# Designing a minibinder against limonene-1,2-epoxide hydrolase

The target was limonene-1,2-epoxide hydrolase from Pseudomonadota.

Target sequence: MSESGVRPEMTTNIQKVEAFVAAWNEGNAAHIIAAFAPDAIYHNIPMPAVEGKDQIAGTIQGLLAAMTEIDWRIMAIAQAGDGSVLTERVDAFVMGGQRISLPVMGIFEFRDGSIRRWADYFDLESYQRQLAGTTAAE

Starting binder sequence: MSQAEKVSKRSLNFQKHILRVIQKIINNPDPRDVEIAEFYLEMLLKLVTEEEIKELYDEDEREAFELIVKIFNQ

The two are predicted to dock like this:
């Protein structure tokens, strides 16, 4: 087994993102929030970014209070040369009595082992239709 | 396969998927899709290397990449 410069007690950025997604699936707000740098940015495009770990924590707690049966699945994952991790996911959960399934593309930028920026894109119209109980747009 | 090689293989597959998504958007443009395409391009540019484009993209993929970069970077 070749060494990639990672010591046994270190975790790769890909492994950190896998654990982060697992924390969402467990509803573990503390582990999710702990992953962020103090000055991190959380951005669901095209909505305004949420800046700073304290404001991000409030957002995460609100989301977890509204979501049940969380089943986020990583379909593809890659690390960029700058240490960023990119994911293609399907994020499934129940909200407002509706079962939601959203394809998501995400970027996780890291600084000193913590998430400095998490940006996701998903189709907002599809999400809104699923929440209302109608089928996704053609 | 080493960890570095696994990461590179995952990245190349991801790049080609992203490229196809952007191509679809620019061939059927919608104002709502411009921000989406810019985000996907941000992802692609984080992953791509000149070596991969030269050696692992086919001719159509290289042409698509060059056109996409030109459209969005002026």
């Amino acid at each position: 087994m070749s060494e990639s410069g990672v010591r046994p007690e270190m975790t790769t950025n890909i492994q950190k993102v896998e654990a982060f997604v697992a924390a969402w699936n467990e509803g573990n707000a503390a582990h999710i929030i702990a992953a962020f740098a103090p000055d991190a940015i959380y951005h669901n495009i095209p909505m305004p970014a949420v800046e700073g770990k304290d404001q991000i924590a409030g957002t995460i707690q609100g989301l977890l209070a509204a979501m049940t049966e969380i089943d986020w699945r990583i379909m593809a994952i890659a690390q960029a040369g700058d240490g960023s991790v990119l994911t293609e996911r399907v994020d499934a959960f129940v909200m407002g009595g509706q079962r939601i399934s959203l394809p998501v593309m995400g970027i996780f930028e890291f600084r000193d082992g913590s998430i400095r920026r998490w940006a996701d894109y998903f189709d907002l119209e599809s999400y809104q239709r699923q929440l209302a109980g109608t089928t996704a747009a053609e | 396969m080493s960890q570095a090689e696994k990461v590179s293989k995952r990245s190349l597959n991801f790049q080609k998927h992203i490229l196809r998504v952007i191509q679809k958007i620019i061939n059927n443009p919608d104002p709502r899709d411009v921000e989406i395409a810019e985000f996907y391009l941000e992802m692609l540019l984080k992953l791509v290397t000149e070596e991969e484009i030269k050696e692992l993209y086919d001719e159509d993929e290289r042409e698509a990449f060059e056109l996409i970069v030109k459209i969005f970077n002026q």

All structures here were modeled, so every effect on binding is a prediction rather than a measurement.

## The edge of helix 1

The first candidate, R10K in binder helix 1, left predicted binding essentially unchanged. The arginine had only grazed target I14, I77 and A78, and the lysine kept the positive charge and a faint contact with I77. The starting design remained the baseline.

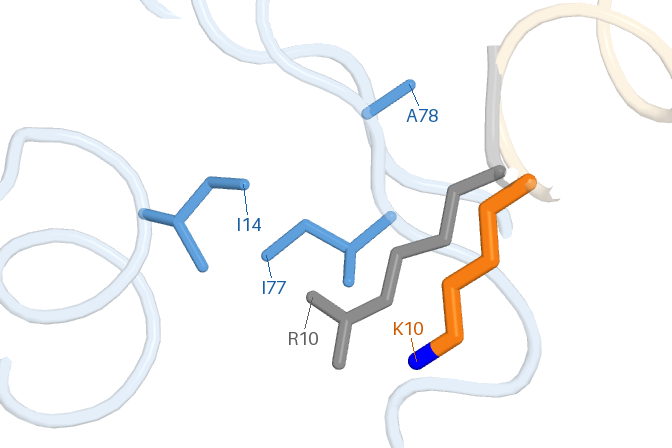
Binder mutation R10K beside target I14, I77 and A78, with the old side chain in gray, the new one in orange and target residues in blue. These views use one predicted model apiece and draw its polar contacts as dashes; only those that persist from model to model count as bonds in the text.

## Helix 2 and the target's sheet

E35L, Y40L and L47F together gave a predicted loss. These binder positions had rested against target I45 and P46, M105, and A80 and L86, respectively. All the replacements were hydrophobic, yet the model could not place the candidate reliably, so the loss could not be traced to any one of them.

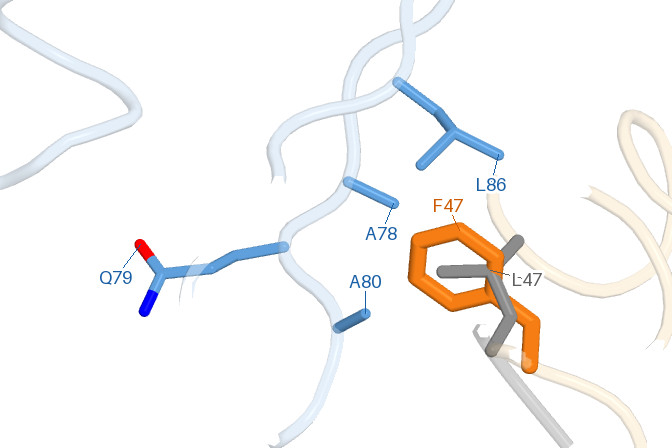
Binder mutation L47F with target A78, Q79, A80 and L86.

The candidate with E42P and K46Y was predicted to bind far worse. Binder E42 had formed a salt bridge with target R117, and binder K46 had paired with target D82 and E109. No dependable pose emerged, but both charges were gone, and proline, lacking a backbone NH, may also have disrupted the helix.

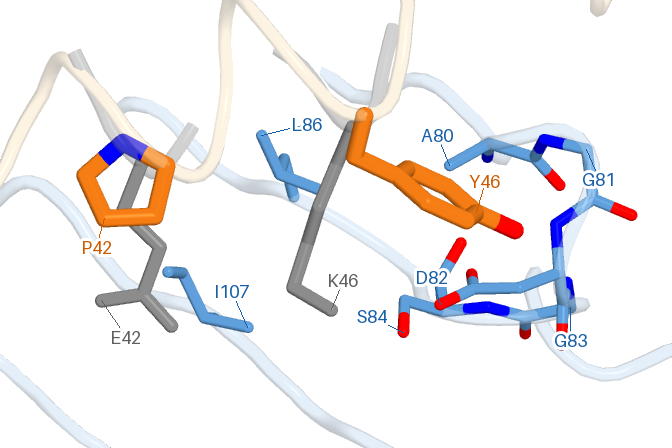
Binder mutations K46Y and E42P, laid onto the earlier design's pose, near target D82, S84, L86 and I107.

I36A produced a large predicted gain and became the baseline. Both isoleucine and alanine lay against target Y121, so the contact partner alone did not explain it. Possibly the smaller side chain let the helix settle closer, and alanine also suits a helix better than a beta-branched residue does. In the new model, binder F39 additionally reached target G106 and D120.

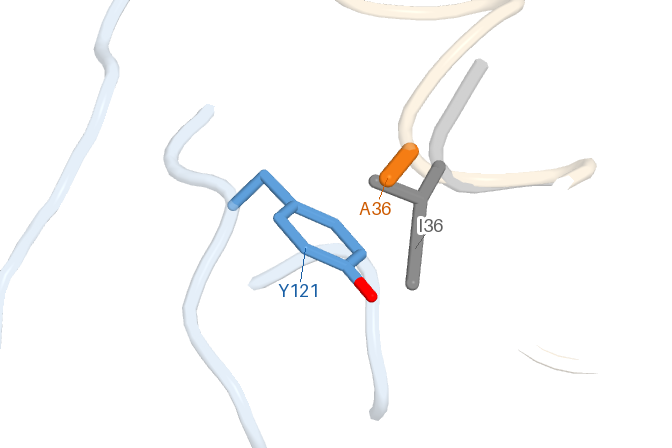
Binder mutation I36A next to target Y121.

Combining E35F, F39I and K46R was computed to be strongly unfavorable. Binder E35 had touched target I45, F39 had covered a patch including M105, I107 and Y121, and K46 had a hydrogen bond to target S84 alongside its salt bridges. Losing the ring at 39 was a plausible cause, but the pose was uncertain and the mutations could not be separated.

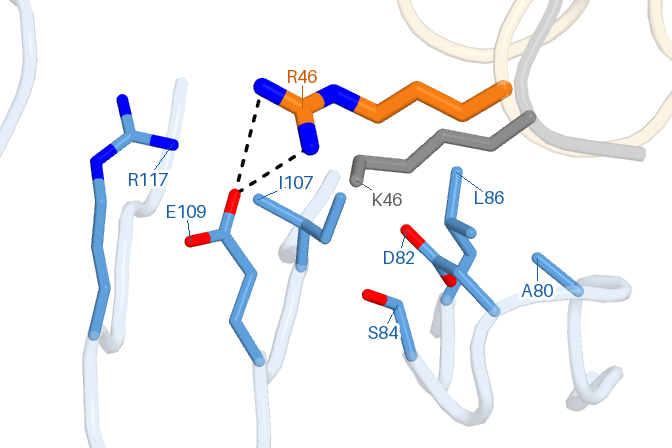
Binder mutation K46R among target D82, S84, L86, I107, E109 and R117.

F39Y alone brought a large predicted loss. The tyrosine still lay against target I45, M105, I107 and Y121, and it hydrogen-bonded to the backbone of M105, I107 and A119. However, it gave up the packing against G106, A119 and D120, and binder E35 lost target I45. The site seemed to fit phenylalanine so closely that the new bonds could not repay the cost of accommodating a hydroxyl.

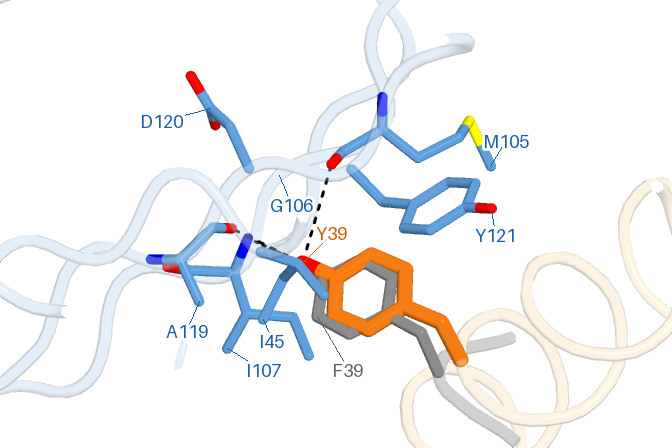
Binder mutation F39Y with target I45, M105, G106, I107, A119, D120 and Y121.

With R10L and F39L, the binder was much less likely to bind, by the model. Binder R10 had touched only target I77, whereas F39 had sat at the heart of the interface. Leucine may have been unable to replace that broad, flat ring, although no reliable pose was available and R10L could have contributed.

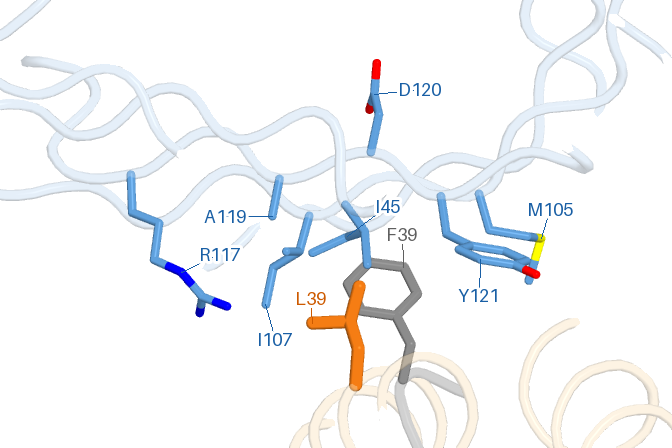
Binder mutation F39L with target I45, M105, I107, A119 and Y121.

E42L was predicted to bind far worse. The glutamate had leaned on target I107 and paired with R117, despite lying near the negatively charged E109. Leucine made no lasting contact, while binder F39 lost target G106 and binder K46 lost its packing against E109. The salt bridge apparently mattered more than relief from the nearby like charge.

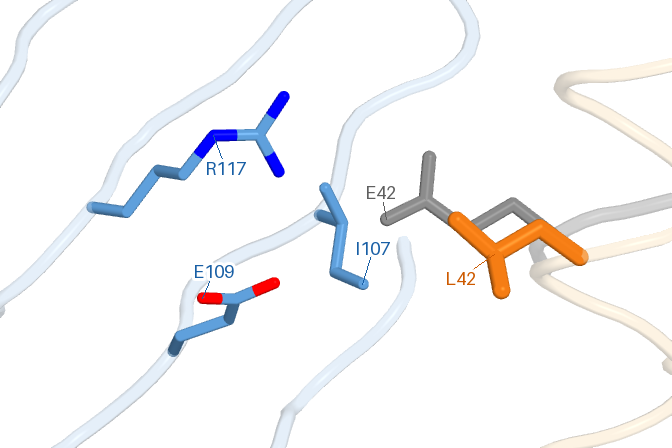
Binder mutation E42L beside target I107, E109 and R117.

## The aromatic positions and the length of helix 1

F14W with F39Y was computed to be highly unfavorable. Binder F14 had spread across target A76 to A78, L86 to E88, and M105, where tryptophan may have been too bulky. The model found no trustworthy arrangement, though, and F39Y had caused a large predicted loss by itself, so the effect of tryptophan remained unknown.

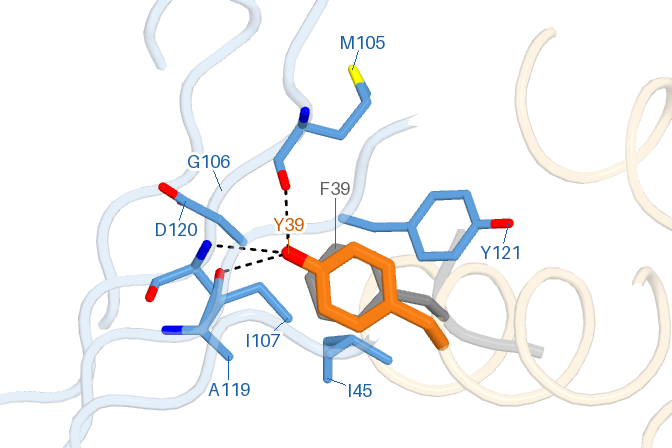
Binder mutation F39Y, from the pair with F14W, near target I45, M105, I107 and Y121.

S8L, R10K and N13K gave a predicted gain, and all were carried into the baseline. The contacts offered no explanation: positions 8 and 13 stayed clear of the target, position 10 let go of target I77, and binder F14 lost target A78. Leucine and lysine favor helices more than serine and asparagine do, so a steadier helix 1 was one possibility.

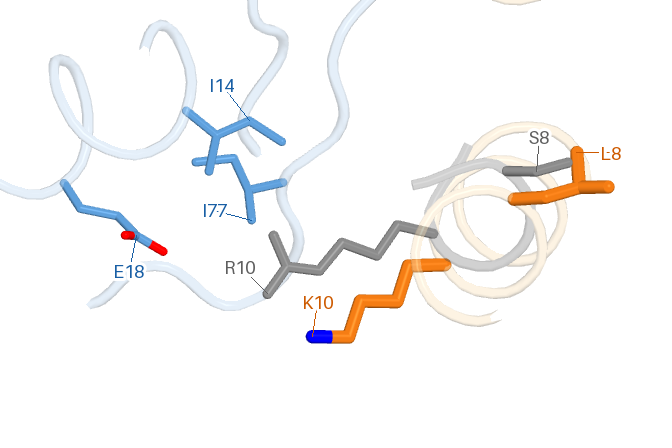
Binder mutations R10K and S8L with target I14, E18 and I77.

Adding S11N and V21R made no appreciable predicted difference, and neither was kept. Binder N11 brushed target A78 and Q79, where serine had brushed A78, and binder F14 regained A78. Valine 21 had made no steady contact, whereas arginine formed a salt bridge with target E88 and lay against M105. Those extra contacts brought no net benefit in this combination.

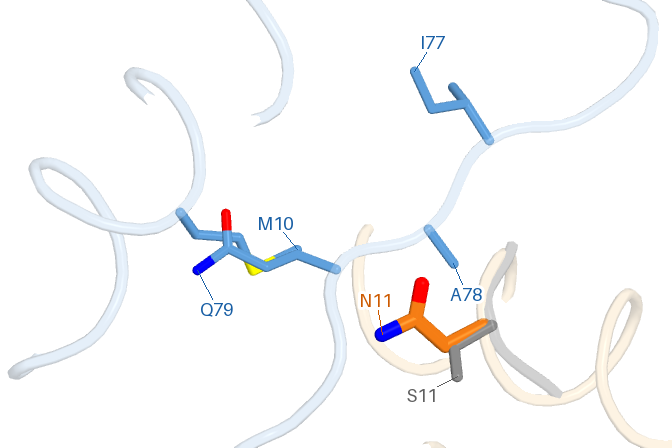
Binder mutation S11N near target M10, I77, A78 and Q79.

The candidate carrying S11N, F14M and K24E was predicted to bind worse. Binder N11 hydrogen-bonded to the backbone of target Q79, and position 24 stayed off the target. Methionine kept most of the partners of F14 and added A78, but missed M105. Elsewhere, binder H17 gained packing against target E88, while Y40 lost target Y121 and L47 lost A78. A flexible chain may have filled the site less well than a ring, though F14M was not tested alone.

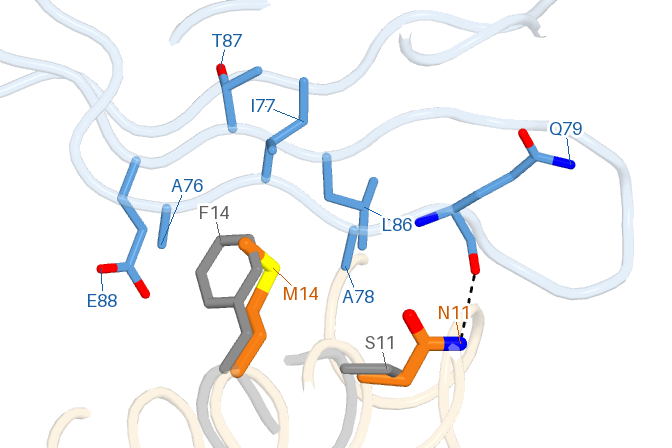
Binder mutations F14M and S11N with target A76 to Q79 and L86 to E88.

A4N with V21R was computed to be favorable, and the pair joined the baseline. Position 4 made no stable contact before or after. Binder R21 again paired with target E88 and rested on M105, a suitable setting for a charged tip on a long aliphatic stem. That was the visible change at the interface, but V21R had given no gain alongside S11N, so it could not take sole credit.

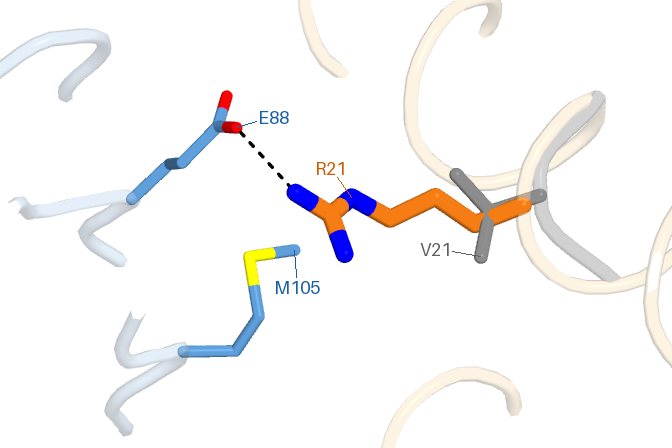
Binder mutation V21R with target E88 and M105.

A large predicted loss followed N4H and F14N. Position 4 still lay away from the target, but asparagine at 14 merely grazed target A78, abandoning the surface that phenylalanine had covered. Binder R21 also lost target M105, and K46 lost L86. The likeliest reading was that a small polar side chain could not serve this largely nonpolar patch.

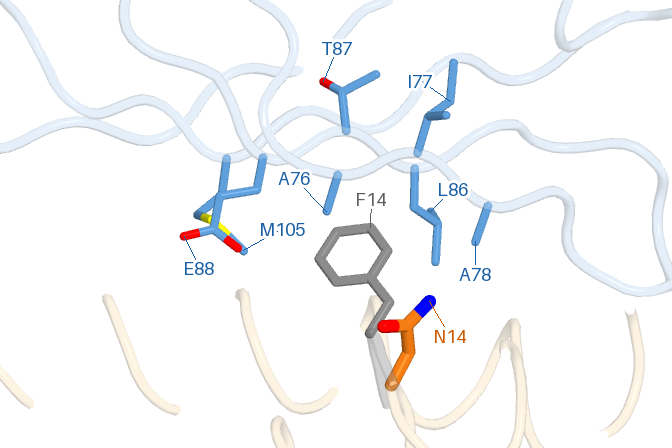
Binder mutation F14N with target A76 to A78, L86 to E88, and M105.

## The margins of the interface

S11N on its own was computed to be about neutral and was not retained. Asparagine added a glancing contact with target Q79 to the one with A78. Binder F14, R21 and M43 gained packing against target A78, E88 and G106, respectively, while K46 lost L86. These shifts apparently amounted to little.

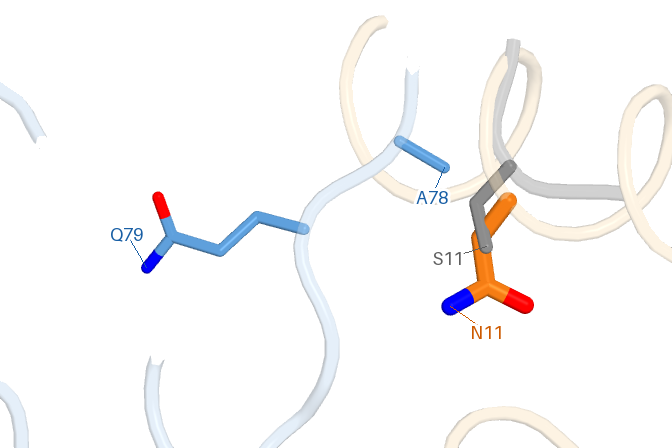
Binder mutation S11N beside target A78 and Q79.

With V7L and R62K, the binder was about as likely to bind as before, by the model, and the baseline stood. Leucine just reached target I14, which valine had not, and binder F14 picked up target A78. Position 62, in binder helix 4, kept its charge and stayed away from the target.

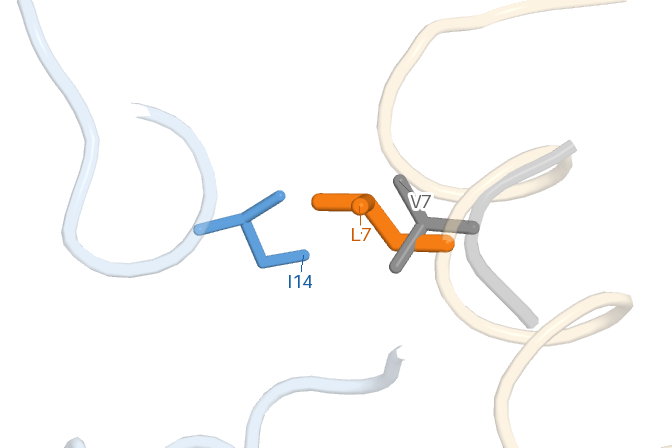
Binder mutation V7L near target I14.

K24E and E35N were predicted to bind worse and were dropped. Binder E35 had lain against target I45 and Y121, but the shorter asparagine only skimmed Y121, and binder R21 lost target M105. Reduced reach at 35 may have been responsible. Yet K24E, though out of contact, reversed a charge and appeared only in candidates with predicted losses, so it could not be excluded.

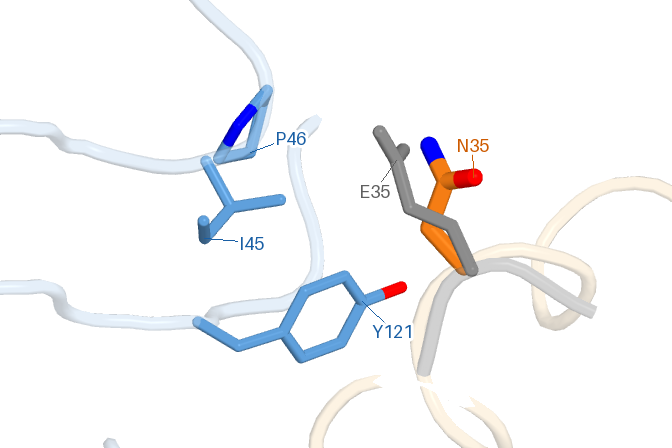
Binder mutation E35N with target I45, P46 and Y121.

## The resulting interface

The best design carried A4N, S8L, R10K, N13K, V21R and I36A. It was predicted to bind far better than the starting design, with a confidently modeled interface.

Final binder sequence: MSQNEKVLKKSLKFQKHILRRIQKIINNPDPRDVEAAEFYLEMLLKLVTEEEIKELYDEDEREAFELIVKIFNQ

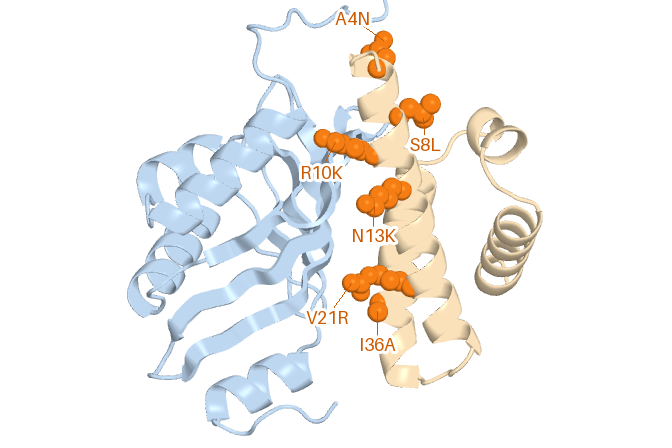
The final complex, with the target in pale blue, the binder in pale orange and side chains that differ from the start as orange spheres.

## What this target wants

The predictions favored two phenylalanines on the target's sheet: binder F14 over target A76, I77, L86 to E88 and M105, and binder F39 against target I45, M105 to I107 and A119 to Y121. Every candidate that replaced either had a predicted loss, although only F39Y was tested alone. Binder Y40, M43 and L47 extended the nonpolar contact across target M105, I107, L86 and A80. At binder position 36, beside target Y121, the small alanine was strongly preferred to isoleucine.

Around that core, the models favored complementary charges: binder E42 with target R117, K46 with D82 and E109, R21 with E88, and R32 with E125. The evidence was most direct for E42, while R32 and the hydrogen bond from binder H17 to target E88 were never varied. Binder E35 supplied a long side chain against target I45 and Y121, and no combination replacing it was favorable.

The predictions argued against a hydroxyl on the ring at 39, extra bulk at 36, removal of the acid at 42 and, less directly, a small polar residue at 14. Glancing contacts from binder positions 7, 10 and 11 made little predicted difference, and new hydrogen bonds did not make up for disturbed packing in the core.